# Recognition of a mixed acidic and aromatic surface on a DUF2958 protein

A surface that mixes carboxylates with exposed nonpolar side chains makes competing demands on a partner, which must cover the greasy parts without stripping water from charges it cannot compensate. The site on this DUF2958 family protein from Dyadobacter posed that problem, with aspartates and glutamates lying alongside aromatic rings, a methionine and a proline. Its partner was a helical minibinder of 90 residues. All structures and effects described here were predicted by models, and none was tested by experiment.

Target sequence: MSRLLTPAEQALLEENGMRTDQGNEIDPPPVVKLFAVNGVATWLLTELSPFYPGMAFGLADLNDGKPELDNVFMPELETVQFDDDGGFIVEKDEDFKPEYPLSVFTEAAIMCGKITEDPEQLALAQRRLESRAP

Starting binder sequence: MKELKERILSLFPNPSRNDVKGVEFLLFLAKSEPVSEEVIEQAGKALFELERRFMEGKKDYEEWERERKSPEAQRRAGKLAIEILKKEAQ

The predicted pose of the binder on its target:
């Protein structure tokens, strides 16, 4: 059904979404990385809703210096977003291999003003989170 | 739409992440043009799920669930919800 998600990815995202719905605190690594091919947006997703089809959750970077955790409606990502002559297409990064939980990616993105996969920035973000944890 | 989202969520005493997803889902469905029967059905089911959280534990829960769970009741509620949300988004 989804152009962007394999059945295995969809199952894992839904498993995470169900755990969150049940009130469990989880901090999984992102399951998939999606991006606009013209570079204006990136998403790192961890959840799909068990009740609201297409509602995902993750870290969103819309090229505005303010990456944030947000809900994402997958059908909007699976269609062309802009209607002027420059509509963009969202694709999945097939080489994405996260080694940190979403919280670390989120902290690093806030530090940098954009989603980053730089190992040094991610390691620094992890240390910052550990120093603030009670 | 962000302001409308916040107004709707203010009705929830302690909204969960899934409650936020449900509200945003309804708002996305309300953008549909034209409004298909599938959209109406999805809106009705989403509204039922969101409403259920207010009804759990109340005396009339079983009676409410019986009446509102029906596909016909959900379709009517979904259609109304979409109409209201489109109007409020103006």
């Amino acid at each position: 059904m989804s152009r962007l998600l394999t059945p295995a990815e969809q199952a894992l995202l839904e498993e995470n979404g169900m755990r969150t719905d049940q009130g469990n605190e989880i901090d999984p690594p992102p399951v998939v990385k999606l991006f606009a091919v013209n570079g204006v947006a990136t998403w790192l997703l961890t959840e799909l809703s068990p009740f609201y089809p297409g509602m995902a959750f993750g870290l969103a970077d819309l090229n505005d210096g303010k990456p944030e955790l947000d809900n994402v409606f997958m059908p909007e990502l699976e269609t062309v977003q802009f209607d002027d002559d420059g509509g963009f297409i969202v694709e999945k990064d097939e080489d994405f291999k996260p080694e940190y939980p979403l919280s670390v990616f989120t902290e690093a993105a806030i530090m940098c003003g954009k989603i980053t996969e730089d190992p040094e920035q991610l390691a620094l973000a992890q240390r910052r989170l550990e120093s603030r944890a009670p | 739409m962000k302001e409308l989202k916040e107004r709707i969520l203010s009705l929830f005493p302690n909204p969960s992440r899934n409650d936020v997803k449900g509200v945003e889902f309804l708002l996305f469905l309300a953008k549909s043009e034209p409004v298909s029967e599938e959209v109406i059905e999805q809106a009705g089911k989403a509204l039922f799920e969101l409403e259920r959280r207010f009804m759990e534990g109340k005396k009339d829960y079983e009676e409410w669930e019986r009446e509102r769970k029906s596909p016909e009741a959900q379709r009517r509620a979904g259609k109304l919800a979409i109409e209201i949300l489109k109007k409020e988004a103006q």

Most of the starting interface came from binder helix 2. Its Arg17 and Lys21 formed salt bridges with target Glu47, and its Lys31 with target Glu76, while its Phe25 and Phe28 lay against target Met55 and Phe73. Binder helix 3 rested on the target loop bearing Phe51 and Tyr52. A script chose the replacements, all in the binder. Each mutant was built from and compared with the best design so far, called the reference.

## Helix 2 and the adjoining face of helix 3

Replacing glutamate 24 with arginine and phenylalanine 25 with isoleucine gave a far poorer predicted binder. Binder Glu24 had hydrogen-bonded to target Asn71 near the like charge of Asp70, and binder Phe25 had nestled among target Tyr52, Pro53, Met55 and Phe73. The mutant could not be placed reliably on the target. Loss of the broad aromatic contact may have outweighed any relief of repulsion, although the two effects were not separated.

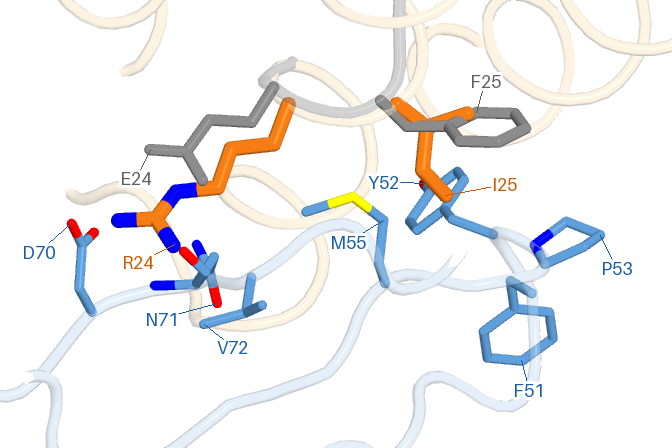
Phenylalanine 25 to isoleucine and glutamate 24 to arginine are laid onto the earlier pose, with old side chains gray, new ones orange and target residues, including Tyr52, Met55 and Asp70, blue. Throughout, dashed lines are the polar contacts of just the one model drawn; some don't hold up in repeat predictions, and the text doesn't count them.

Predicted affinity fell sharply with the combination of asparagine 18 to glutamate, valine 20 to isoleucine and alanine 46 to glutamine. Binder Asn18 had hydrogen-bonded to target Asp21, binder Val20 had grazed target Asn71, and binder Ala46, on helix 3, had rested against target Tyr52. No dependable complex emerged. A carboxylate facing an aspartate was one plausible cause, and a longer side chain crowding the tyrosine was another.

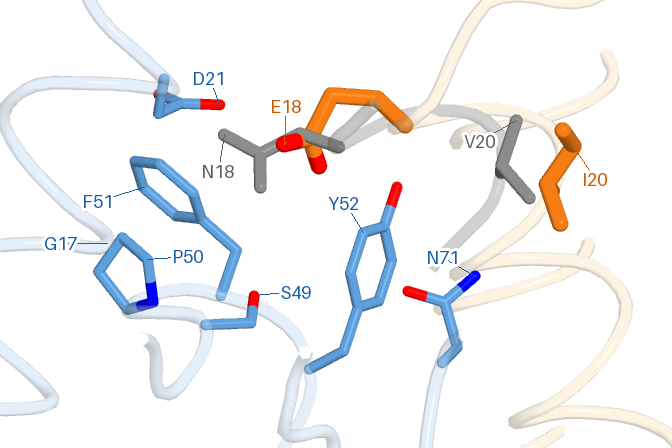
Asparagine 18 to glutamate and valine 20 to isoleucine are shown with target Asp21, Phe51 and Asn71.

Asparagine 18 to lysine was predicted to strengthen binding, and this mutant became the reference. The lysine gave up the hydrogen bond to target Asp21 but stayed against that residue and also reached target Phe51. Its methylene chain can lie along a ring, and its positive charge probably suited the acidic neighborhood, although no salt bridge was modelled.

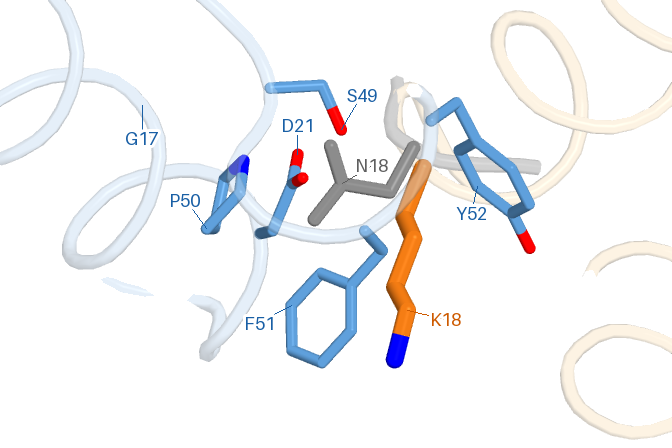
Asparagine 18 to lysine is shown with target Asp21, Phe51 and Tyr52.

Together, glutamate 24 to phenylalanine and alanine 46 to glycine were predicted to stabilize the complex, and both were carried forward. Binder position 24 lost its hydrogen bond to target Asn71 but shed the charge near target Asp70, and the new ring lay against target Met55 and Asn71. Binder Gly46 only brushed target Tyr52, while binder Leu50 gained packing and a backbone hydrogen bond with that tyrosine. Removing a methyl group may have let helix 3 settle closer, but the benefit could have come from either replacement.

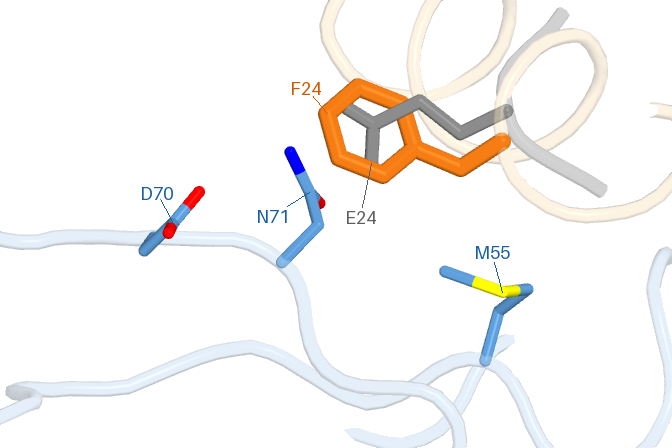
Glutamate 24 to phenylalanine is shown with target Met55, Asp70 and Asn71.

## The charged rim and the outlying helices

Valine 20 to arginine left predicted affinity essentially unchanged, so the reference kept its valine. Both side chains made only glancing contact from helix 2 with target Asn71, and the added charge apparently found no partner.

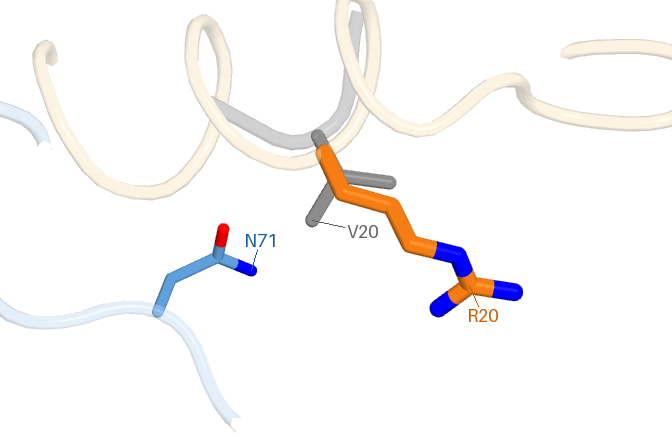
Valine 20 to arginine is shown with target Asn71.

A mutant combining arginine 17 to lysine, lysine 31 to methionine and glutamate 49 to arginine was a much poorer predicted binder. Binder Arg17 had paired with target Glu47 while lying against Thr20 and Phe57, binder Lys31 had paired with target Glu76, and binder Glu49 had leaned on target Phe51 and Tyr52. Methionine cannot form a salt bridge, and lysine lacks the reach and flat guanidinium group of arginine. With no credible bound arrangement, however, the damage could not be apportioned.

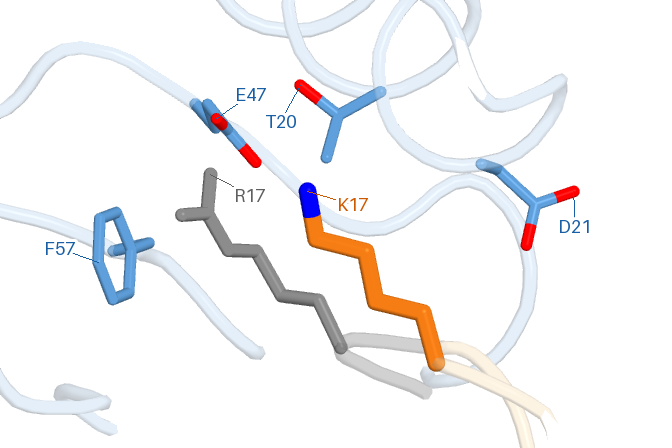
Arginine 17 to lysine is shown with target Thr20, Asp21, Glu47 and Phe57.

In helix 5, lysine 86 to arginine and glutamate 88 to leucine made no appreciable difference to predicted binding and were not retained. Neither position held a lasting contact with the target before or after.

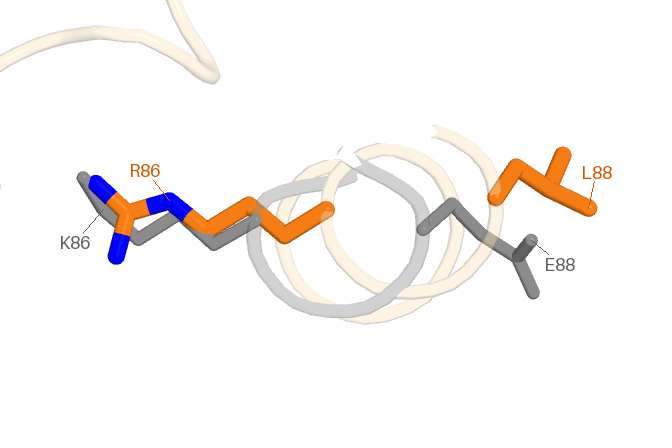
Lysine 86 to arginine and glutamate 88 to leucine are shown, with no target residue close enough to draw.

Tyrosine 61 to glutamate, in helix 4, was predicted to impair binding severely. The tyrosine had made no persistent contact with the target, yet the mutant lost its well-defined binding mode. The interface contacts did not explain this result. Possibly the ring helped to support the binder's own fold.

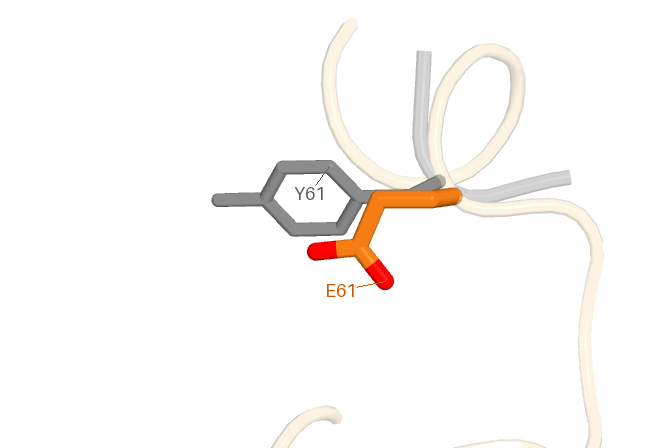
Tyrosine 61 to glutamate is laid onto the earlier pose, with no target residue near enough to appear.

## The target's strands and the Tyr52 loop

Phenylalanine 24 to isoleucine with phenylalanine 28 to tryptophan was predicted to destabilize the complex greatly. Both binder rings had touched target Met55, the first also meeting target Asn71 and the second target Phe73 and Glu76. The mutant's position on the target was uncertain. Since both new residues were hydrophobic, shape was the likelier problem, whether the branching of isoleucine or the bulk of the indole.

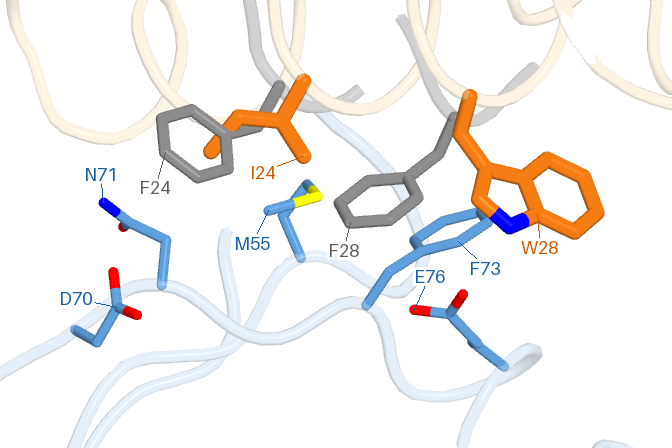
Phenylalanine 28 to tryptophan and phenylalanine 24 to isoleucine are laid onto the earlier pose beside target Met55, Asn71, Phe73 and Glu76.

A steep fall in predicted affinity followed arginine 17 to tryptophan and glycine 22 to phenylalanine. Tryptophan could not reproduce the salt bridge from binder Arg17 to target Glu47. Binder Gly22, on helix 2, had just skimmed target Tyr52, so a ring there may have competed with the tyrosine for space. Either change could account for the absence of a reliable complex.

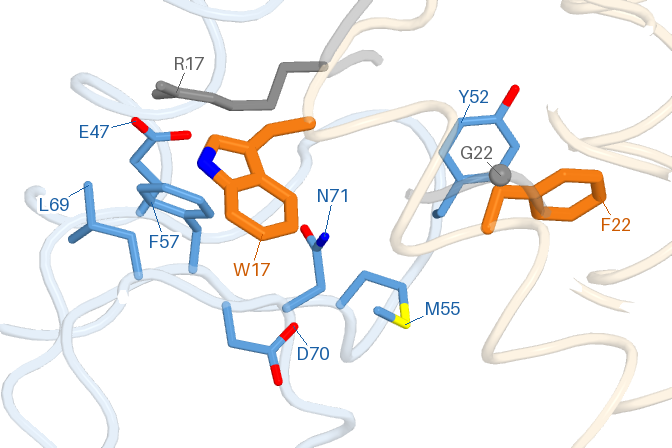
Arginine 17 to tryptophan and glycine 22 to phenylalanine are laid onto the earlier pose near target Glu47, Tyr52 and Phe57.

Arginine 17 to threonine and phenylalanine 28 to valine were together predicted to weaken binding greatly. Binder Thr17 still touched target Thr20 but reached neither Glu47 nor Phe57, and binder Val28 kept target Met55 and Phe73 but lost Glu76. On helix 3, binder Glu49 parted from target Phe51, and binder Leu50 lost its packing and backbone hydrogen bond with target Tyr52. Shortening these helix 2 side chains thus seemed to alter the seating of the neighboring helix as well.

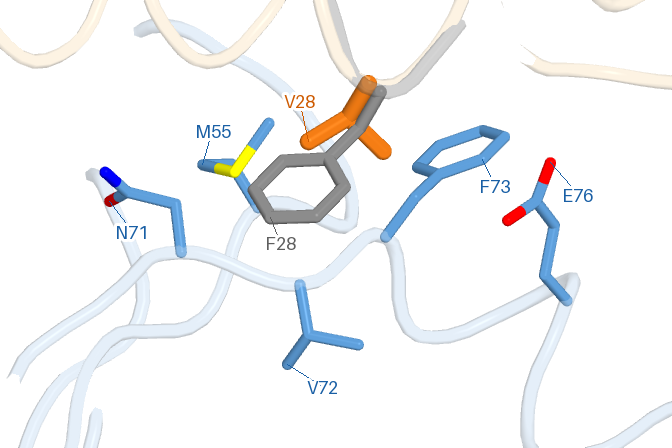
Phenylalanine 28 to valine is shown with target Met55, Phe73 and Glu76, the old binder being laid onto the new pose.

The single replacement of glycine 46 to tyrosine produced a far poorer predicted binder. The glycine had lain at the very edge of contact with target Tyr52, and the mutant found no convincing fit. Helix 3 probably passed too close to the target loop to admit a large side chain, a reading consistent with the earlier mutant that carried glutamine here.

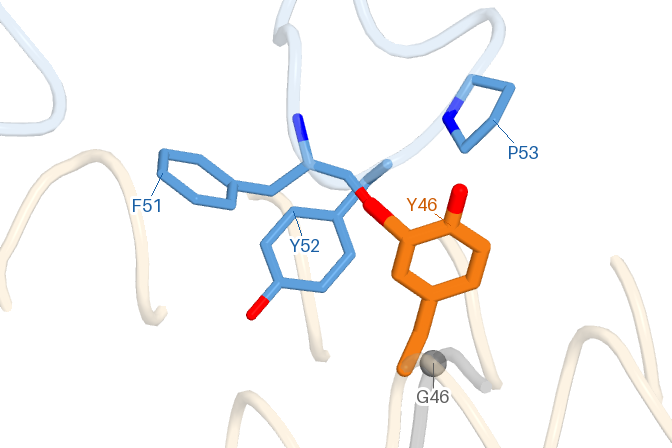
Glycine 46 to tyrosine is shown with target Phe51, Tyr52 and Pro53.

With lysine 21 to isoleucine, phenylalanine 25 to methionine and leucine 29 to phenylalanine, predicted affinity fell a long way. Binder Lys21 had bridged target Asp21 and Glu47, binder Phe25 had covered the nonpolar patch around target Met55, and binder Leu29 had scarcely reached target Phe73. No trustworthy bound structure resulted. Removing the charge and the central ring at once offered a likely explanation, though the added bulk at position 29 could have contributed.

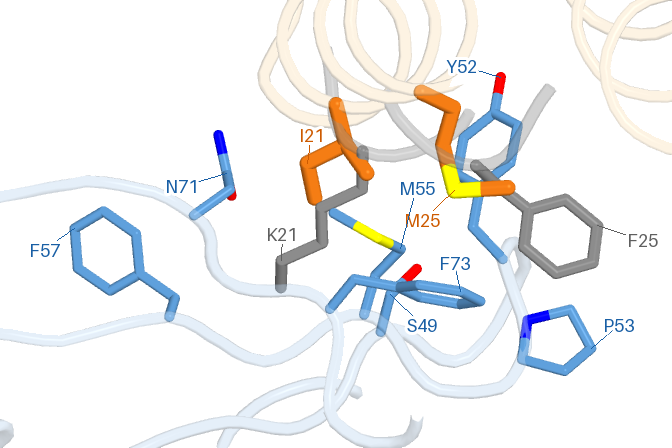
Lysine 21 to isoleucine and phenylalanine 25 to methionine are shown with target Tyr52, Met55, Phe57 and Phe73.

## Along the contact face of helix 2

Arginine 17 to asparagine, paired with lysine 18 to leucine, was predicted to impair binding heavily. In the reference, the arginine had engaged target Glu47, Thr20 and Phe57, and the lysine had lain against target Asp21 and Phe51. The mutant had no well-determined orientation, perhaps because it withdrew positive charge from an acidic part of the site.

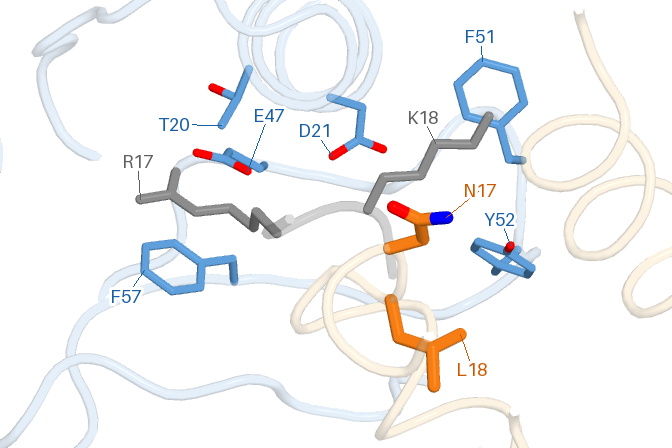
Arginine 17 to asparagine and lysine 18 to leucine are laid onto the earlier pose beside target Asp21, Glu47, Phe51 and Phe57.

Predicted affinity rose with lysine 5 to alanine, valine 20 to arginine and phenylalanine 28 to histidine, and all three entered the reference. Binder His28 kept the contact with target Phe73 but not those with Met55 and Glu76. Binder Arg20, neutral in effect when tried alone, again only grazed target Asn71. Binder position 5, in helix 1, had no stable target contact in either form, but nearby binder Lys2 gained a salt bridge with target Glu68. That new pair may have supplied the gain, though it could not be assigned to any one replacement.

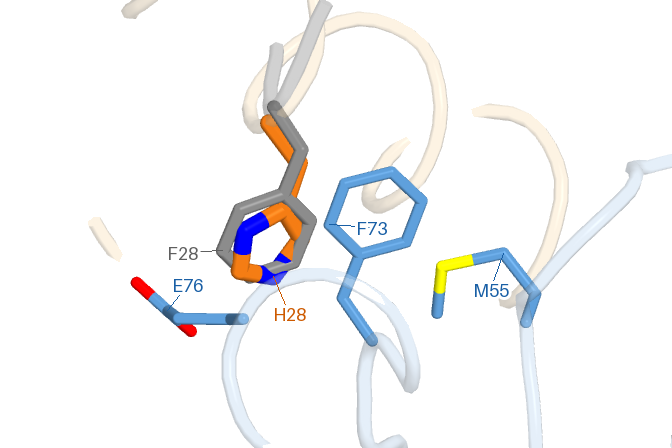
Phenylalanine 28 to histidine is shown with target Met55, Phe73 and Glu76.

Lysine 21 to phenylalanine and phenylalanine 25 to lysine were predicted to destabilize the complex profoundly. The exchange put a ring where the binder had formed salt bridges with target Asp21 and Glu47, and a charge where it had covered target Tyr52, Pro53, Met55 and Phe73. Composition was unchanged, yet no secure placement was found, suggesting that each kind of side chain had to face its own part of the site.

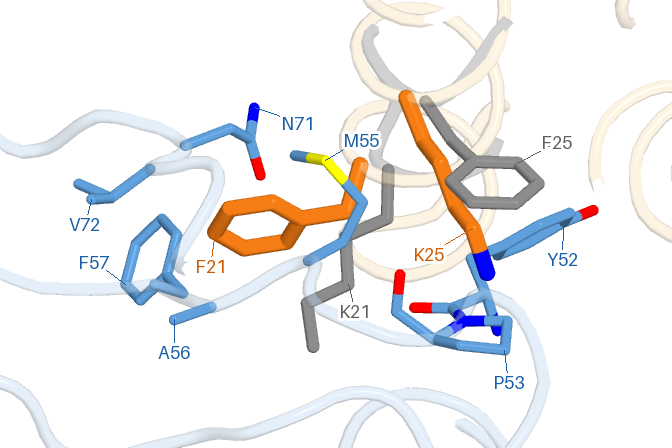
Lysine 21 to phenylalanine and phenylalanine 25 to lysine are laid onto the earlier pose near target Tyr52, Pro53, Met55 and Phe57.

On its own, glycine 22 to lysine was predicted to weaken binding drastically. The glycine had made only marginal contact with target Tyr52, and the mutant yielded no reliable complex. The value of glycine probably lay in the room it left, and a positive charge here evidently did not compensate.

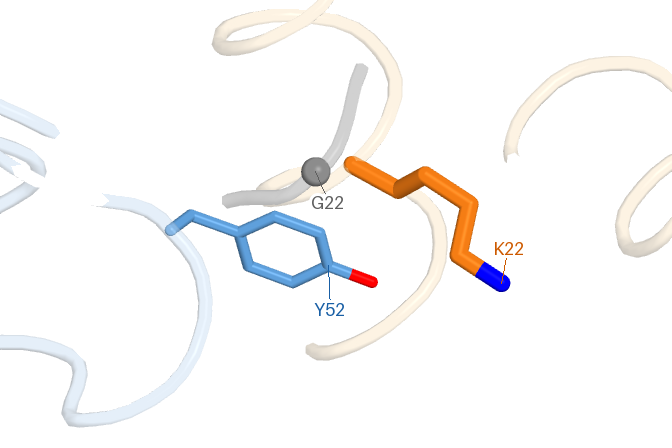
Glycine 22 to lysine is shown with target Tyr52.

Glycine 22 to histidine also gave a much poorer predicted binder. Again the light contact with target Tyr52 gave way to an ill-defined complex. Lysine, histidine and, in a double mutant, phenylalanine had all fared badly here, which pointed to size more than to any particular chemistry.

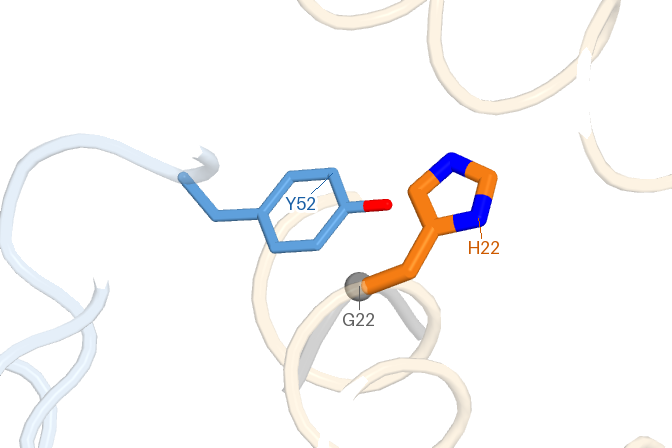
Glycine 22 to histidine is shown with target Tyr52.

## The interface as a whole

The best design combined lysine 5 to alanine, asparagine 18 to lysine, valine 20 to arginine, glutamate 24 to phenylalanine, phenylalanine 28 to histidine and alanine 46 to glycine. It was a far better predicted binder than the starting design, and its interface was modelled with confidence.

Final binder sequence: MKELAERILSLFPNPSRKDRKGVFFLLHLAKSEPVSEEVIEQAGKGLFELERRFMEGKKDYEEWERERKSPEAQRRAGKLAIEILKKEAQ

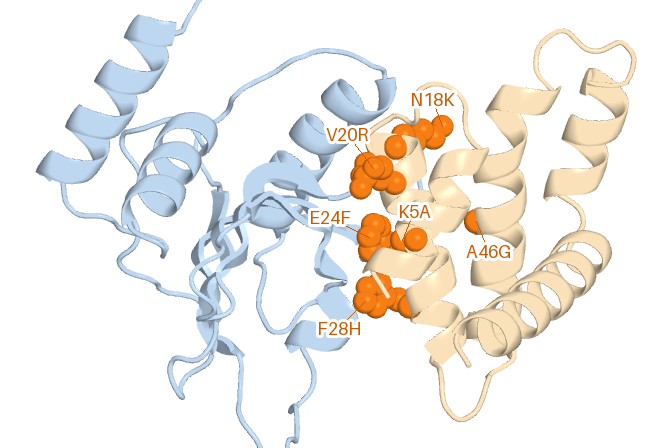
The whole final complex is shown with the target pale blue, the binder pale orange and the side chains that differ from the start as orange spheres.

The predictions favored a binder that met the target's carboxylates with well-placed positive charges: Arg17 at target Glu47, Lys21 at target Asp21 and Glu47, and Lys18 beside target Asp21, Phe51 and Tyr52. Binder Lys31 paired with target Glu76, and binder Lys2 with target Glu68 and Asp70. Of these, only Lys18 had its benefit isolated by a single replacement.

For the nonpolar patch, the predictions favored binder Phe24 and Phe25 over target Met55, with a modest ring, histidine or phenylalanine, at binder position 28 against target Phe73, although this evidence came from combined replacements. Around target Tyr52 they favored space, with glycine at binder positions 22 and 46 and with binder Glu49 and Leu50 lying against the loop. They disfavored bulk at either glycine, glutamate in place of the outlying binder Tyr61, and combinations that removed the charges facing target Glu47 or the central ring of binder Phe25.